Substitutions in a nanobody against a cichlid CARD protein

The target was a CARD domain-containing protein from Pseudocrenilabrinae, a group of cichlid fishes, and the sequence may cover only one domain. The site lay where its N-terminal loop and the following helix meet residues near the C terminus.

Target sequence: MSLPPDKHLLFIRKQFVDQVSDSTLNQLLDSLFQQGIINMEEMDSARIKTRADRARDVIDVVRNKGEEASSSLIDGLRELDPYLSETLLSGSHLT

Starting nanobody: QVQLQESGGGLVQAGGSLRLSCAASGNTSSIYIRGWYRQAPGKEREFVAAINLDGVPAYADSVKGRFTISRDNAKNTVYLQMNSLKPEDTAVYYCASIPGDYWGQGTQVTVSS

Predicted complex (target, then binder):
Amino acid sequence: MSLPPDKHLLFIRKQFVDQVSDSTLNQLLDSLFQQGIINMEEMDSARIKTRADRARDVIDVVRNKGEEASSSLIDGLRELDPYLSETLLSGSHLT
Amino acid sequence: QVQLQESGGGLVQAGGSLRLSCAASGNTSSIYIRGWYRQAPGKEREFVAAINLDGVPAYADSVKGRFTISRDNAKNTVYLQMNSLKPEDTAVYYCASIPGDYWGQGTQVTVSS
Repeated sequence: MSLPPDKHLLFIRKQFVDQVSDSTLNQLLDSLFQQGIINMEEMDSARIKTRADRARDVIDVVRNKGEEASSSLIDGLRELDPYLSETLLSGSHLT
Repeated sequence: QVQLQESGGGLVQAGGSLRLSCAASGNTSSIYIRGWYRQAPGKEREFVAAINLDGVPAYADSVKGRFTISRDNAKNTVYLQMNSLKPEDTAVYYCASIPGDYWGQGTQVTVSS
């Protein structure tokens, strides 16, 4: 099942916030900043927050930047936490 | 594990309405997103609409304003209300769920001019 990436993030927002680890969030922030998807202000603002609020900031900022940015977060989550990404994002992708 | 059964398809005149149903059964506690896709002859399957457990909907641009997706959690059923139907809406409509990539068998919708 292939959803537009930004809509996919909207649909899983609650579960992402509830389940994503602190370590995964910090690694996502670093990766998104390195790719130019988020800027220094956005990264610094998120880093000072609690885990749950940091998760809200990351998913909302990226989702609001559109489909390409949203796809990058999804790819990062798949790399960093394959179990969580399978739970939240799987449409089956047999290769 | 999960079975999806569509119903409500049929033949309808252009400008008419149909309501599709997608009932889920089996081990449904893990289903978070349910959606509708359609495939016309000779075309790739395309996204139509989806809804999550919280009732947040999303639509393809081609159906926005004409189709409404909704859910009844007590019945484990998702509905697609299709209004102002056009001949280009003619397709087999499939219900699908995430996670797990489960699909129904499809229901034919034919819109005559």

All structures and effects on binding were computed, and none was tested experimentally. Numbering is sequential along each chain and follows no antibody scheme. Every substitution was in the 113-residue nanobody, and each candidate was compared with its parent, the best design up to that point. The starting design could not be placed reliably on the target.

Against the target, Y32N+P99L made for a worse predicted binder. It put a small amide in place of a CDR1 aromatic ring and removed a backbone constraint from CDR3. Neither parent nor candidate had a dependable pose, so contacts could not explain the loss.

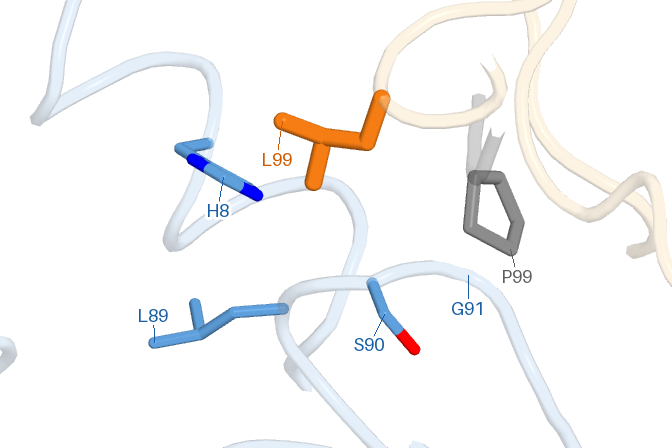
P99L near target H8, L89 and S90, with the parent overlaid on the candidate's pose, the old side chain gray, the new one orange and target residues blue. Throughout, dashed lines are the polar contacts of just the one model drawn; the description keeps to bonds found in a majority of the models.

The sequence containing A58V+D101I was predicted to bind more loosely. Both substitutions added branched hydrocarbon, in CDR2 and CDR3 respectively, and the second removed a negative charge. The binder's placement stayed uncertain.

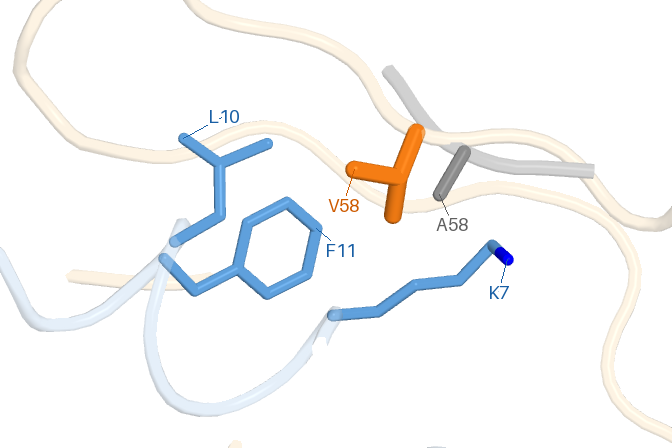
A58V with target K7, L10 and F11.

Applied to the parent, A50L+I51T was computed to disfavor binding. It enlarged one CDR2 side chain and made its neighbor smaller and more polar, with no trustworthy interface emerging.

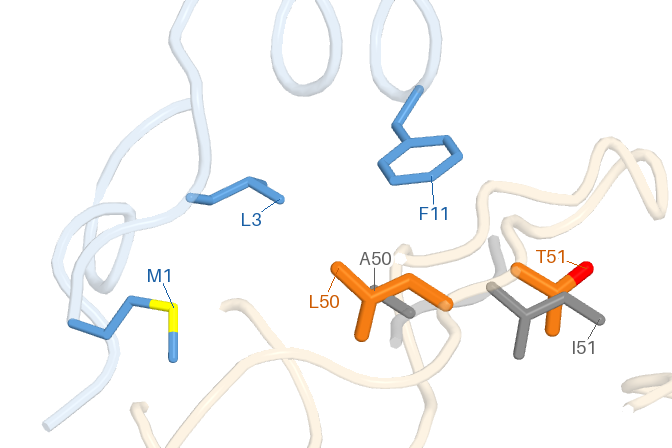
A50L+I51T with target M1, L3 and F11.

P99L alone made for a worse binder in the models. Replacing this CDR3 proline was therefore unfavorable in the starting sequence even without Y32N, although the unresolved pose left the reason open.

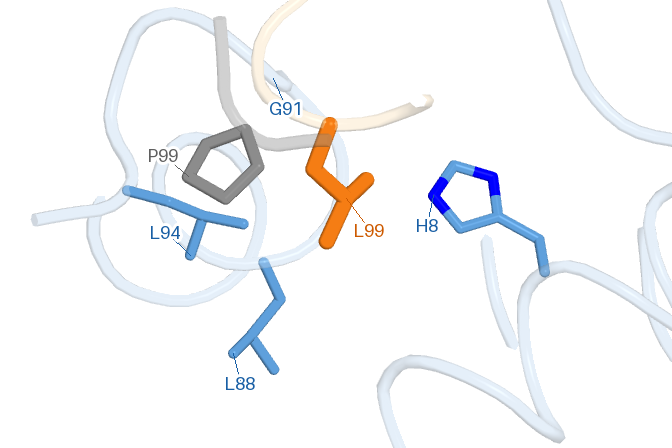
P99L near target H8, L88, G91 and L94, with the parent overlaid on the candidate's pose.

The candidate carrying D54Q+D101L was expected to hold the target less tightly. It removed acidic side chains from CDR2 and CDR3, but there were no reliable contacts to show whether those charges mattered.

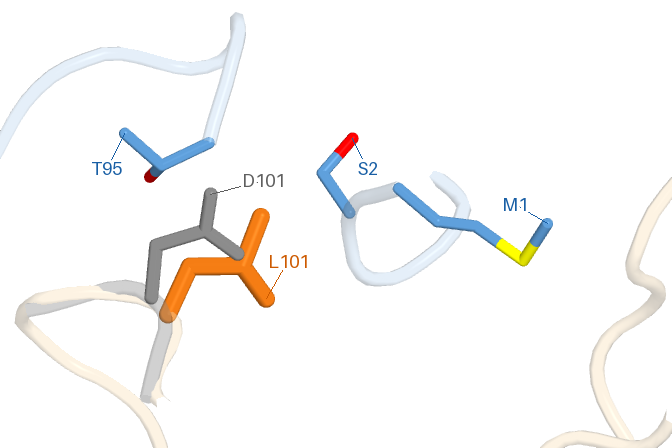
D101L near target M1, S2 and T95, with the parent overlaid on the candidate's pose.

Introducing I33L+N52L worked against predicted binding. The first substitution moved a branch point in a CDR1 side chain, and the second took a hydrogen-bonding amide out of CDR2. The pose remained undefined.

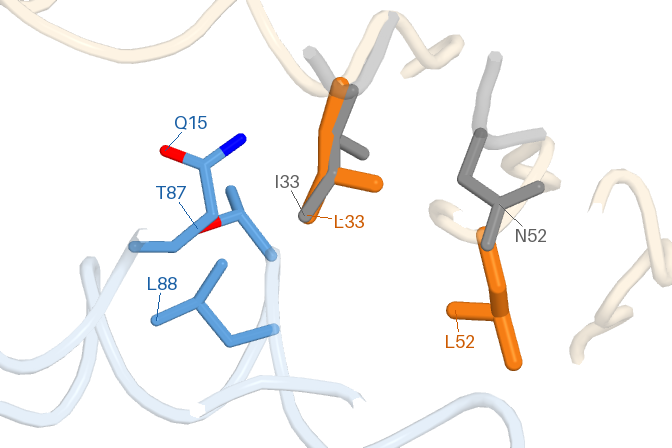
I33L+N52L near target Q15, T87 and L88, with the parent overlaid on the candidate's pose.

N52Q+D54N gave a poorer predicted binder. These were conservative CDR2 substitutions, lengthening an amide and neutralizing an acid, and again no settled interface was available to interpret.

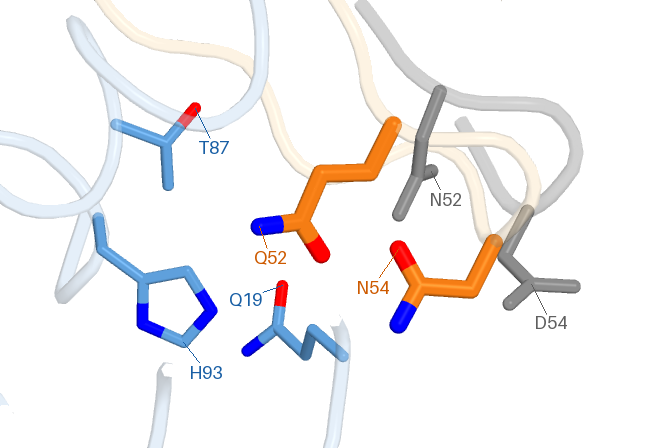
N52Q+D54N near target Q19, T87 and H93, with the parent overlaid on the candidate's pose.

With I98D, the sequence was modeled as binding more loosely. Trading a hydrophobic CDR3 side chain for a charged one can be costly if the position becomes buried, but the placement was too uncertain to confirm that.

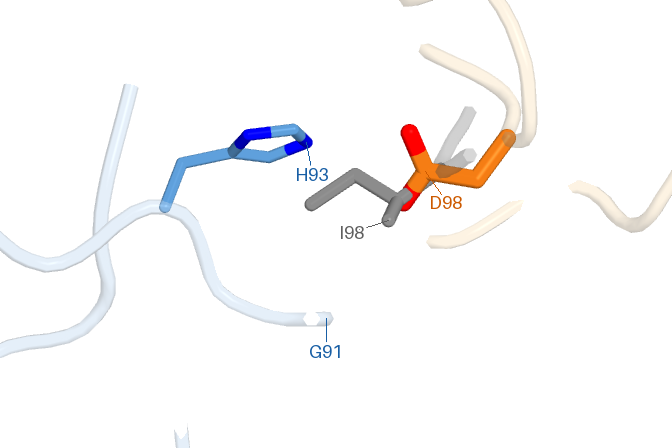
I98D near target G91 and H93, with the parent overlaid on the candidate's pose.

In the same parent, Y32L+N52I was predicted to disfavor binding. Aliphatic side chains replaced hydrogen-bonding ones in CDR1 and CDR2 without yielding a credible pose. The starting design remained the parent.

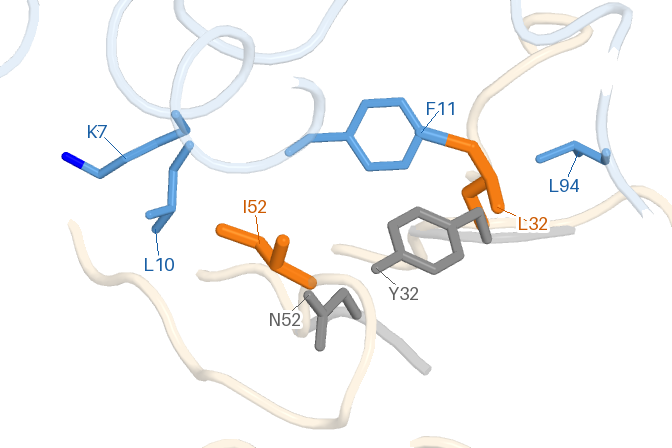
Y32L+N52I near target K7, L10, F11 and L94, with the parent overlaid on the candidate's pose.

Against the target, A58G made for a better predicted binder. A defined pose appeared, with G58 of CDR2 just grazing target K7 and F11. Elsewhere, binder Y32 rested against target Q15, I98 lay against target L3, and P99 brushed target S90. Glycine's own contact was so light that the gain more plausibly came from losing a methyl group or freeing the backbone. Either would be consistent with the earlier loss with valine here, though that candidate also carried D101I. A58G was carried forward.

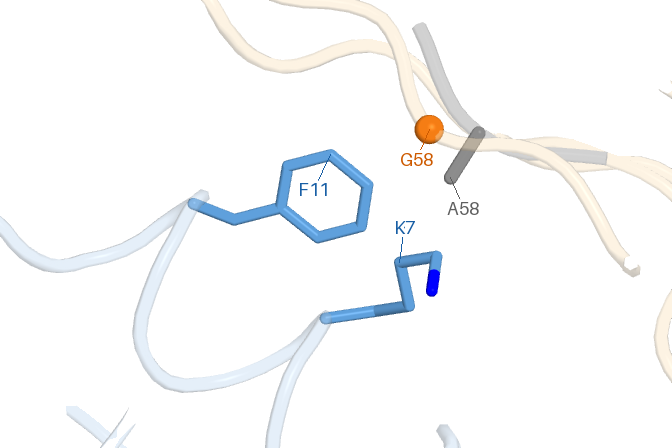
A58G with target K7 and F11.

The sequence containing Y32F+P99L was predicted to bind far more loosely than this new parent. It removed the hydroxyl from the ring beside target Q15 and replaced the proline near target S90. The pose became unreliable, and the loss could not be assigned to either substitution.

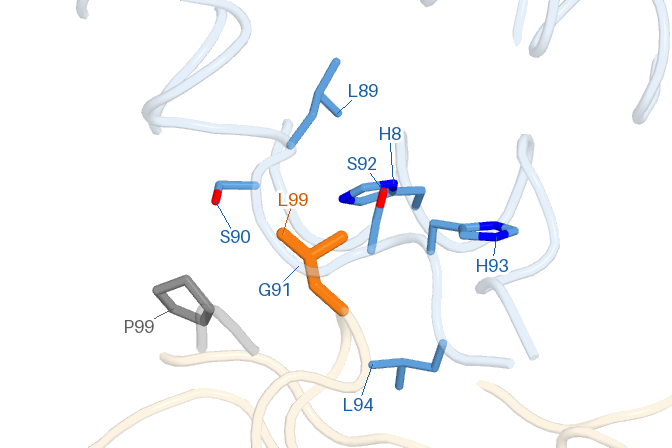
P99L near target H8, S90 and L94, with the candidate overlaid on the parent's pose.

Applied to the parent, Y32M+G100T strongly disfavored binding in the models. A flexible chain replaced the ring that had met target Q15. G100 had made no lasting target contact, but threonine there may have restricted the shape of CDR3. No dependable pose survived.

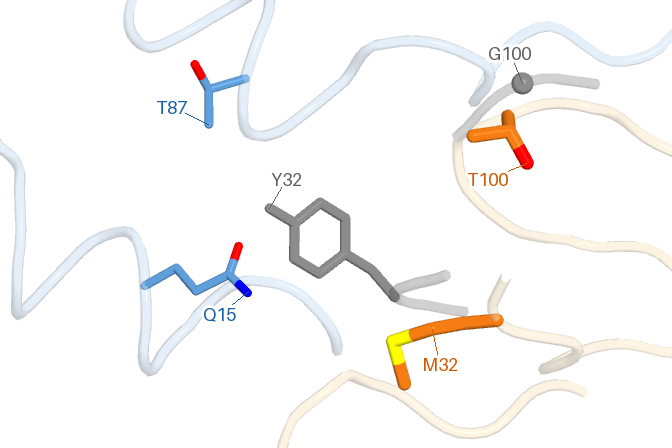
Y32M+G100T near target Q15 and T87, with the candidate overlaid on the parent's pose.

Y32E+P99H made for a much worse predicted binder. It put a charge in place of the ring against target Q15 and an imidazole in place of the proline by target S90. Losing aromatic surface or loop rigidity might have contributed, but the candidate had no clear placement to inspect.

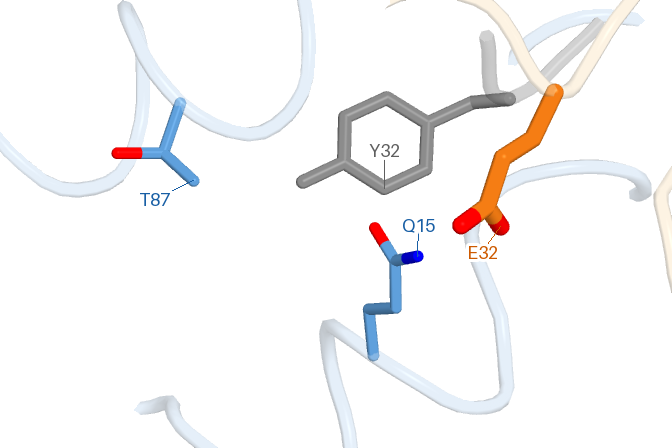
Y32E near target Q15 and T87, with the candidate overlaid on the parent's pose.

The candidate with I98L+P99F was expected to bind much less tightly. It reshaped the side chain against target L3 and placed a large ring at the position near target S90, and the pose was no longer credible. Hydrophobic side chains at both positions were evidently not enough.

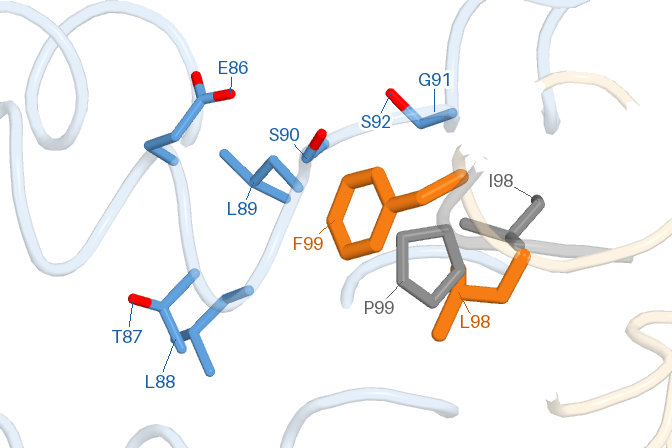
I98L+P99F near target T87, L89 and S90, with the candidate overlaid on the parent's pose.

Introducing I98N+D101I was computed to disfavor binding sharply, and the defined interface disappeared. An amide would be a poor partner for target L3, which I98 had touched. However, D101 could have supported the loop despite having no persistent target contact, so the cause stayed ambiguous.

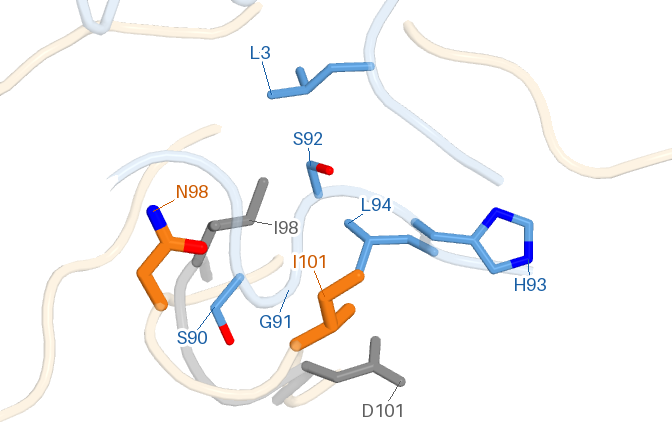
I98N+D101I near target L3, S90 and L94, with the candidate overlaid on the parent's pose.

Against the target, I98P+P99L made for a better predicted binder. P98 kept the contact with target L3, while L99 sat against target S90, which the old proline had only brushed. The pose shifted, bringing binder Y32 onto target L94 and framework F47 onto target K7. Since every earlier candidate with P99L had lost ground, moving the proline back one position may have preserved a loop constraint while letting leucine reach the target. I98P was never tried alone, so the gain belonged to the pair, which was carried forward.

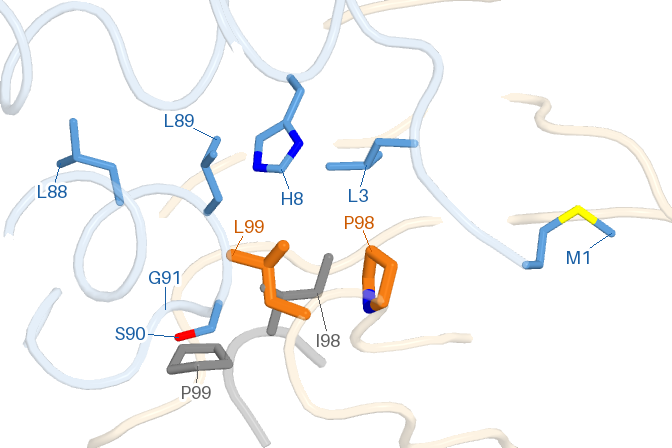
I98P+P99L with target L3, H8 and S90.

The sequence containing Y32F+R34M was predicted to bind more tightly. In the parent, Y32 had hydrogen-bonded to target Q15 and the backbone of target F11, besides lying against Q15 and L94. F32 gave up those bonds, kept the contacts with Q15 and L94, and settled against F11. Neither R34 nor M34, also in CDR1, touched the target consistently, so any effect of removing that charge was probably indirect. A nonpolar ring may have suited the surface around F11 and L94 in the shifted pose, but Y32F had been part of a large loss earlier and was not isolated here. Both substitutions were kept.

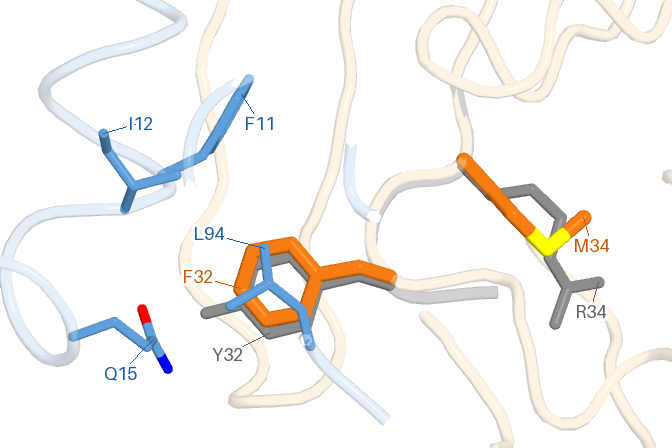
Y32F+R34M with target F11, Q15 and L94.

That candidate, Y32F+R34M+A58G+I98P+P99L relative to the start, was the best overall. Its predicted binding was far better than the starting design's, with moderate confidence in the modeled interface.

Final nanobody: QVQLQESGGGLVQAGGSLRLSCAASGNTSSIFIMGWYRQAPGKEREFVAAINLDGVPGYADSVKGRFTISRDNAKNTVYLQMNSLKPEDTAVYYCASPLGDYWGQGTQVTVSS

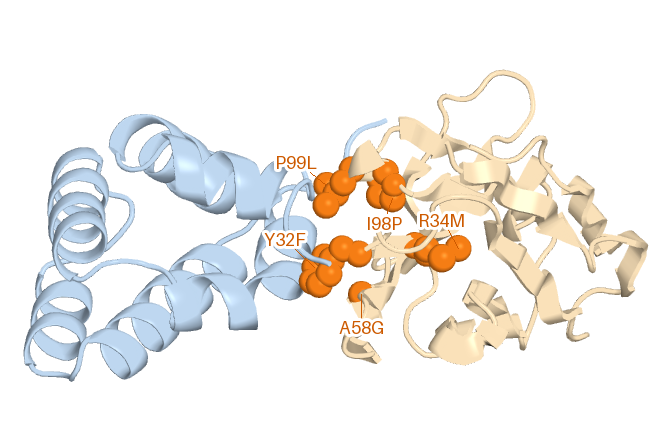
The final complex, with the target pale blue, the binder pale orange and side chains that differ from the start shown as orange spheres.

The predictions favored a largely nonpolar surface around target F11, formed by binder F32, I33 and A50, with the amide of N52 lying against F11 and hydrogen-bonding to its backbone. The aromatic ring at binder position 32 also met target Q15 and L94, and the small hydrophobic V56 met target L10. Large framework side chains covered the target's N-terminal end: Y37, R45 and W103 against M1, and F47 against L3, P4 and K7. These framework positions and V56 were never varied, so their roles rested on the model alone.

The models also favored glycine at binder position 58 and, with it, proline at 98 followed by leucine at 99 against target S90. Phenylalanine at 32 was favored in that background, together with methionine at 34. The predictions argued against replacing P99 without a proline at 98, and against aspartate or asparagine at 98. Nonaromatic residues at 32 and replacements of N52 or D101 also appeared only in losing candidates, though always beside a second substitution, which makes those cautions less certain.